# Editing a minibinder against Rv0637

The target is the UPF0336 protein Rv0637 from Mycobacterium tuberculosis.

Target sequence: MALKTDIRGMIWRYPDYFIVGREQCREFARAVKCDHPAFFSEEAAADLGYDALVAPLTFVTILAKYVQLDFFRHVDVGMETMQIVQVDQRFVFHKPVLAGDKLWARMDIHSVDERFGADIVVTRNLCTNDDGELVMEAYTTLMGQQGDGSARLKWDKESGQVIRTA

Starting binder sequence: GRRIVYLVTVSDEDLRVVDIRFVPMEELGDLVEVVPDPDEPNTVYHRDRDNPDLRASLEPVIDLN

Co-folded model of the target and the binder:
């Protein structure tokens, strides 16, 4: 294992909540061309039985990113010396996400594997509402490699994000 | 400001990165779509319209000011 810390089986509770922003949802829906009226109009959402705009289904990738950044800021896996790329993300829904929802997240390290000279980490974010109900799960696959391949992405400690290098 | 996302396209067989595109969020609509996973109920993901048979992922960049 090339990771600096053995993270297998770790559970990470995000210490804050996320509010699903109405305008953030509409902006995201336009960006990914999710054009069903329920993403843009409370009337259309009400016709489907919802009290607020429906969040675009993949909008929750933003929440997952915040949780992952928080984890990697607190758990040193050696990201400063690695090339780390997100190579897959899947979103499982138990309930729709609505604008105005208050969501809490718990991430676990679903699996850690070594394949093709890389560490393959799958994280699972479990998102719950204030009633304690599971709303959705996000499964994110990260690939970490030592050494140079092609275009470079670099961990930026100050921003807590992967950024493009020249 | 403009939000940038990374669109990563990967060979499913060996997880080799085939392409990485840095795209302003406003320009995503021609490049990705949200699709249901045919094998898992209630599951969606982003598909690269140019490479529909490859594994794809979209990673947002969080602007912290």
């Amino acid at each position: 294992m090339a990771l600096k810390t053995d993270i297998r089986g770790m559970i990470w509770r995000y210490p804050d909540y996320f509010i699903v922003g109405r305008e953030q949802c509409r902006e995201f829906a336009r960006a990914v061309k999710c054009d069903h009226p329920a993403f843009f109009s409370e009337e259309a959402a009400a016709d489907l039985g919802y009290d607020a705009l429906v969040a675009p289904l993949t909008f929750v990738t933003i929440l997952a990113k915040y949780v992952q950044l928080d984890f990697f800021r607190h758990v040193d896996v050696g990201m400063e010396t690695m090339q780390i790329v997100q190579v897959d993300q899947r979103f499982v829904f138990h309930k729709p996400v609505l604008a105005g929802d208050k969501l809490w997240a718990r991430m676990d390290i679903h699996s850690v594997d070594e394949r093709f000279g890389a560490d393959i980490v799958v994280t699972r974010n479990l998102c719950t509402n204030d009633d304690g109900e599971l709303v959705m799960e996000a499964y994110t696959t990260l690939m970490g490699q030592q050494g140079d391949g092609s275009a470079r992405l670099k961990w930026d400690k100050e921003s807590g994000q992967v950024i493009r290098t020249a | 400001g403009r939000r940038i996302v990374y669109l990563v396209t990967v060979s499913d067989e060996d997880l080799r990165v085939v392409d990485i595109r840095f795209v302003p969020m406003e320009e995503l609509g021609d490049l990705v779509e949200v699709v249901p996973d045919p094998d898992e109920p209630n599951t969606v993901y982003h598909r690269d319209r140019d490479n529909p048979d490859l594994r794809a992922s979209l990673e947002p960049v969080i602007d912290l000011n």

All structures and outcomes here come from computation, not from experiment.

1. Does the p.Val44Trp design lose affinity relative to its parent (the best design so far, here the starting binder)?

Result: No, predicted affinity is preserved, and the parent stays. In binder strand 4, Val44 packs against target Leu57 and Phe91, whereas tryptophan reaches Leu57 and Phe93. Both keep a backbone hydrogen bond to Phe91, which may explain why the extra bulk matters little.

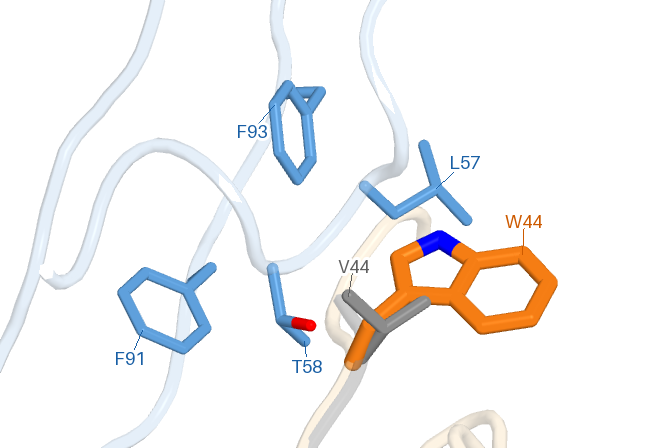
The p.Val44Trp edit, old side chain gray and new orange, with target Leu57, Thr58, Phe91 and Phe93 in blue. The close-ups each come from a single predicted structure, whose polar contacts are dashed; only those that persist from model to model count as bonds in the text.

2. Is the p.Glu59Phe design a poorer binder than the parent?

Result: No, it is predicted to be a better binder and becomes the parent. In strand 5, Glu59 forms a salt bridge with target Lys65 and touches Gln86. Phenylalanine instead lies against target Lys65, Leu69 and Val162. Covering this largely nonpolar patch appears to be worth more than the charge pair.

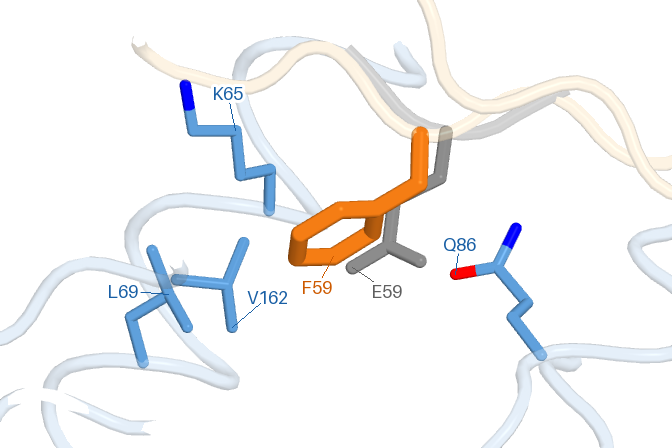
The p.Glu59Phe edit with target Lys65, Leu69, Gln86 and Val162.

3. Would you keep the p.His46Leu design or drop it?

Result: Drop it; predicted binding suffers. His46, in strand 4, both rests against target Thr58 and hydrogen-bonds to it. Leucine's side chain cannot form that bond and only grazes target Thr58 and Gln89, suggesting that this site needs a well-placed polar group.

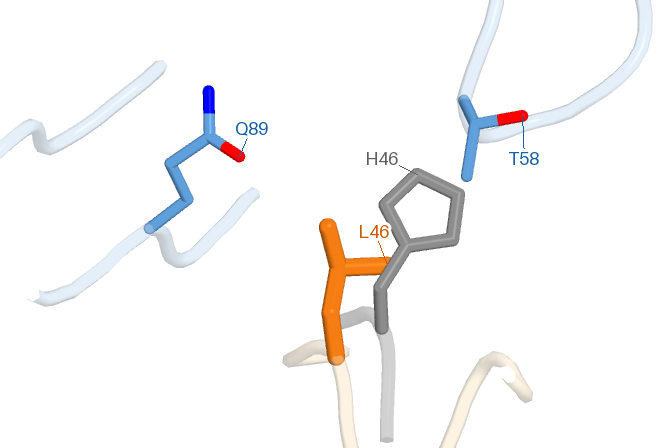
The p.His46Leu edit with target Thr58 and Gln89.

4. Does the design combining p.Met25Leu, p.Leu31Val and p.Leu64Glu bind less well than the parent?

Result: No, it is predicted to bind better, and all three edits carry forward. In binder helix 1, residue 25 still touches target Ala31, while residue 31 has no consistent target contact in either form. Loop residue 64 stays against target Ile163. Elsewhere, binder Leu15 gains contact with target Ile120, but the contacts offer no clear explanation, and no single edit can take the credit.

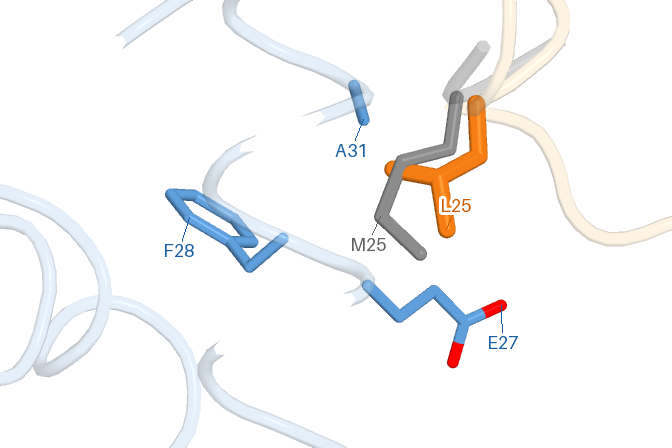
The p.Met25Leu edit with target Glu27, Phe28 and Ala31.

5. Would p.Asp48Phe make the design bind any differently from the parent?

Result: Yes, it is expected to bind more strongly, and it becomes the parent. Neither side chain at this strand 4 position makes lasting contact with the target, so the effect is probably indirect. Binder Tyr6, Val8 and Val10 gain contacts with target Val85, Val87 and Met143, respectively, which may reflect better seating of strand 1.

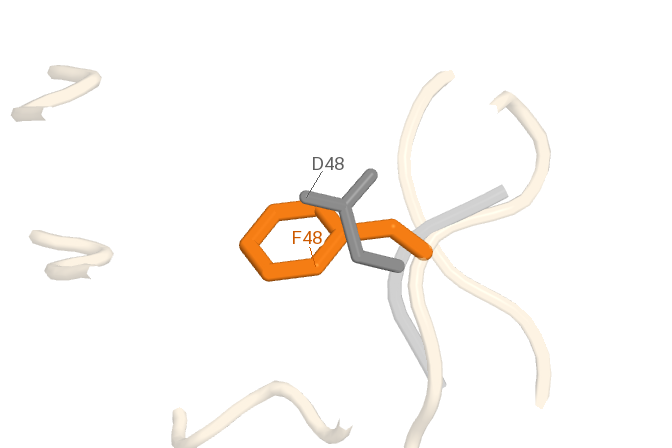
The p.Asp48Phe edit, with no target residue near enough to draw.

6. Is the design combining p.Leu25Met, p.Val31Leu and p.Asp50Asn an improvement over the parent?

Result: No, it is a large step backward in predicted binding, and the parent stays. Met25 touches target Phe28 as well as Ala31, while binder residue 31 and loop residue 50 remain without a steady target partner. The strand 1 contacts gained in design 5 disappear. That may contribute to the decline, but the edits' separate effects are unknown.

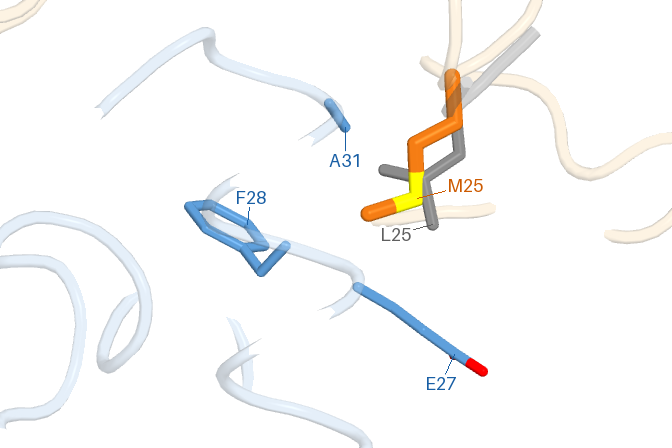
The p.Leu25Met edit with target Glu27, Phe28 and Ala31.

7. Does the p.Phe59Met design lose affinity for the target?

Result: Yes, predicted affinity is lost, so Phe59 stays. In this parent the ring meets target Lys65, Gln86 and Val162, whereas methionine meets Lys65 and Leu69. Both residues are hydrophobic, so the broad, rigid ring seems to suit this patch better than a flexible chain.

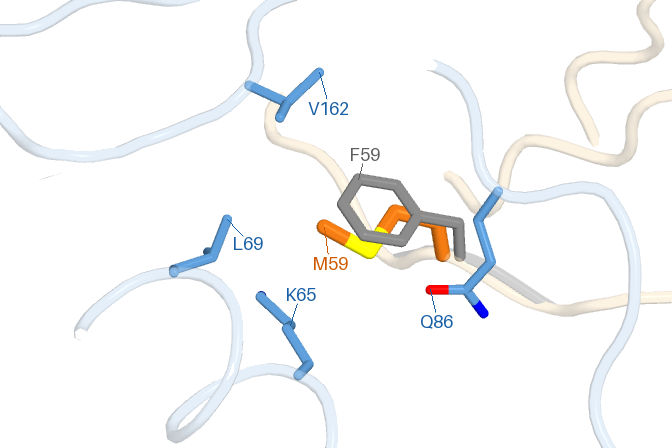
The p.Phe59Met edit with target Lys65, Leu69, Gln86 and Val162.

8. Is the p.His46Ser design a poorer binder than the parent?

Result: Yes, it is predicted to be a far poorer binder and is dropped. Serine is polar but short: it hardly reaches target Thr58, and the hydrogen bond is gone. Together with design 3, this suggests that histidine supplies both the reach and the hydrogen bonding the site needs.

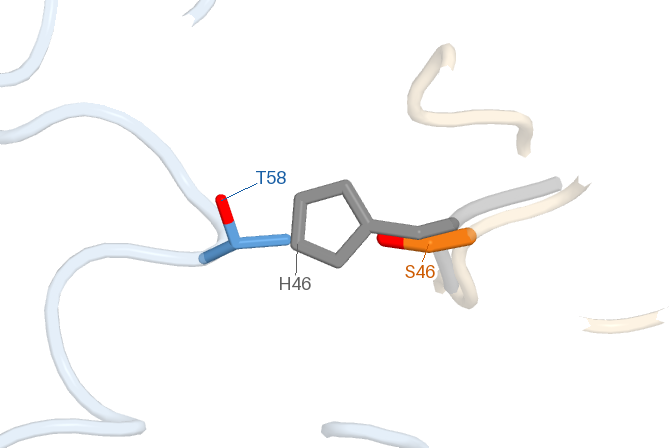
The p.His46Ser edit with target Thr58.

9. Would you keep the p.Leu25Gln design or drop it?

Result: Either would do; computed binding is about the same, and the parent keeps Leu25. Leucine sits against target Ala31, while glutamine only brushes Glu27 and Ala31. Close hydrophobic packing appears dispensable at this helix position.

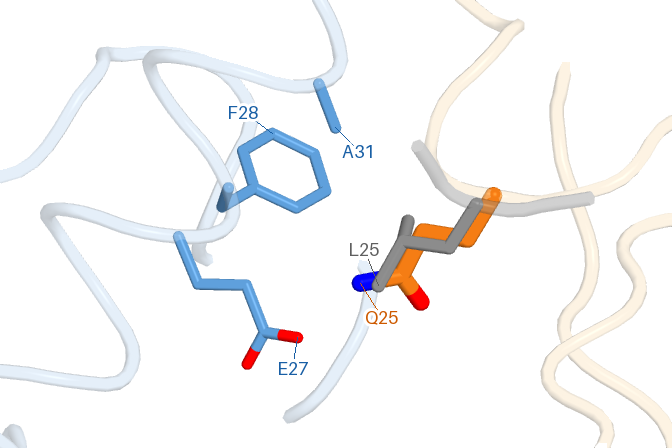
The p.Leu25Gln edit with target Glu27, Phe28 and Ala31.

10. Does the p.Ile62Trp design bind less well than the parent?

Result: No, it is predicted to bind about as well, and the parent stays. In this parent, Ile62 of strand 5 only skims the target from Gln161 to Arg164, and tryptophan finds no consistent contact. There was apparently little packing to lose, and the larger ring adds none of its own.

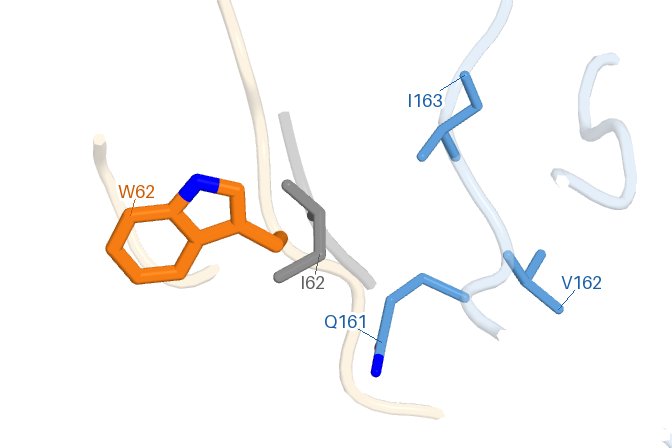
The p.Ile62Trp edit with target Gln161, Val162 and Ile163.

11. Would p.Ile20Gln make the design bind any differently from the parent?

Result: Yes, modelled binding is stronger, and the edit carries forward. In strand 2, Ile20 lies against target Ala151 and Arg152, whereas glutamine makes only glancing contact with target Val85, which does not explain the gain. The benefit may come from rearrangement elsewhere: binder Tyr6 now meets target Phe28, binder Ser11 hydrogen-bonds to the backbone of target Val87, and binder Leu15 packs against that same valine.

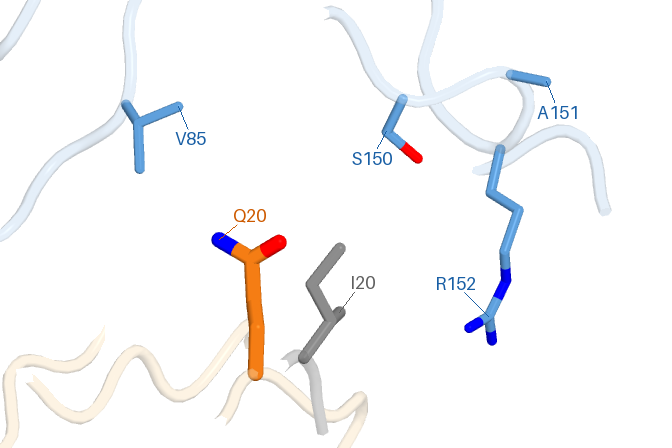
The p.Ile20Gln edit with target Val85, Ser150, Ala151 and Arg152.

12. Is the design combining p.Leu58Val, p.Phe59Ile and p.Asn65Asp an improvement over the parent?

Result: No, predicted binding takes a large step backward, and none of the edits is kept. In strand 5, binder residue 58 retains its backbone hydrogen bond to target Thr61 but switches another from Gln86 to Gln89. Ile59 touches target Lys65 and Gln86 but misses Leu69 and Val162. At the binder's tip, Asp65 loses asparagine's faint contact with the target's last residues. Losing the ring plausibly contributes, as in design 7, though it is not isolated here.

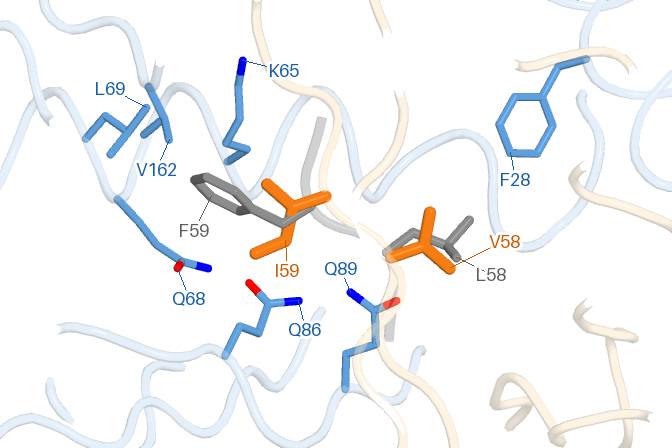
The p.Phe59Ile and p.Leu58Val edits with target residues including Lys65, Leu69, Gln86, Gln89 and Val162.

13. Does the p.Leu25Glu design lose affinity for the target?

Result: Yes, computed affinity falls, so Leu25 stays. In this parent, leucine nestles against target Glu27, Phe28 and Ala31. Glutamate gives up that packing and puts a negative charge near Glu27. Because the similarly sized but neutral glutamine is tolerated in an earlier parent, repulsion is the likely cause.

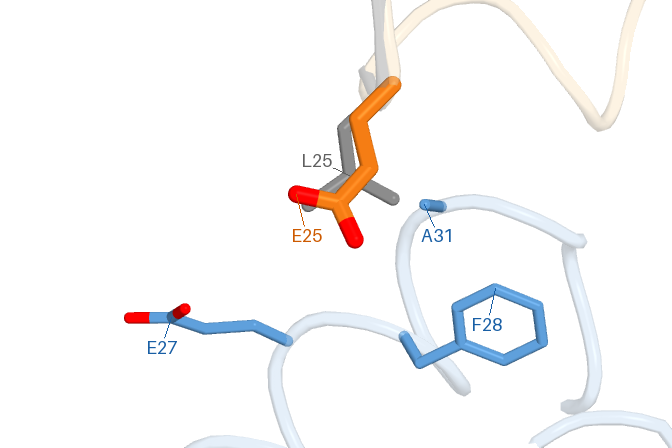
The p.Leu25Glu edit with target Glu27, Phe28 and Ala31.

14. Is the p.Leu28Trp design a poorer binder than the parent?

Result: Yes, it is predicted to be far poorer and is dropped. Binder Leu28, in helix 1, touches target Val32, and tryptophan adds target Phe28. However, the contacts that binder Tyr6, Ser11 and Leu15 gained in design 11 are lost. The bulky ring may displace Tyr6 from target Phe28 and unsettle strand 1.

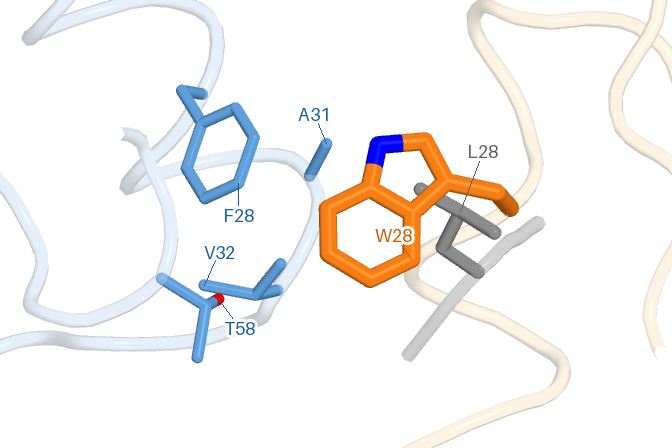
The p.Leu28Trp edit with target Phe28, Ala31, Val32 and Thr58.

The best overall is design 11, which carries p.Ile20Gln, p.Met25Leu, p.Leu31Val, p.Asp48Phe, p.Glu59Phe and p.Leu64Glu. It is predicted to bind far better than the starting binder, and its interface is modelled with confidence.

Final binder sequence: GRRIVYLVTVSDEDLRVVDQRFVPLEELGDVVEVVPDPDEPNTVYHRFRDNPDLRASLFPVIDEN

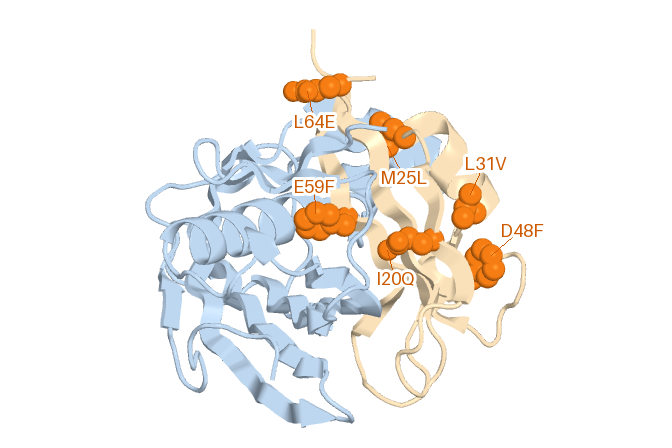
The final complex, target pale blue and binder pale orange, with side chains that differ from the start as orange spheres.

What does this target want from a binder? The predictions favor an aromatic ring at binder position 59, against target Lys65, Leu69, Gln86 and Val162, and histidine at 46, hydrogen-bonded to target Thr58. In helix 1, they favor an uncharged residue at 25 and leucine over tryptophan at 28. They also favor binder Phe48 and Gln20, which seem to act indirectly.

Backbone hydrogen bonds frame the modelled interface, joining binder Gly29 to target Ala31, binder Asn42 and Val44 to target Phe93 and Phe91, and binder Ile62 to target Val162 and Arg164. Salt bridges, untested by edits, link binder Asp30, Glu40, Arg55 and Asp63 to target Lys33, Arg90, Asp88 and Arg164, respectively.

Extra bulk at binder positions 44 and 62 brings no predicted gain. The predictions argue against removing the ring at 59, putting leucine or serine at 46, placing a negative charge at 25, or crowding position 28 with tryptophan.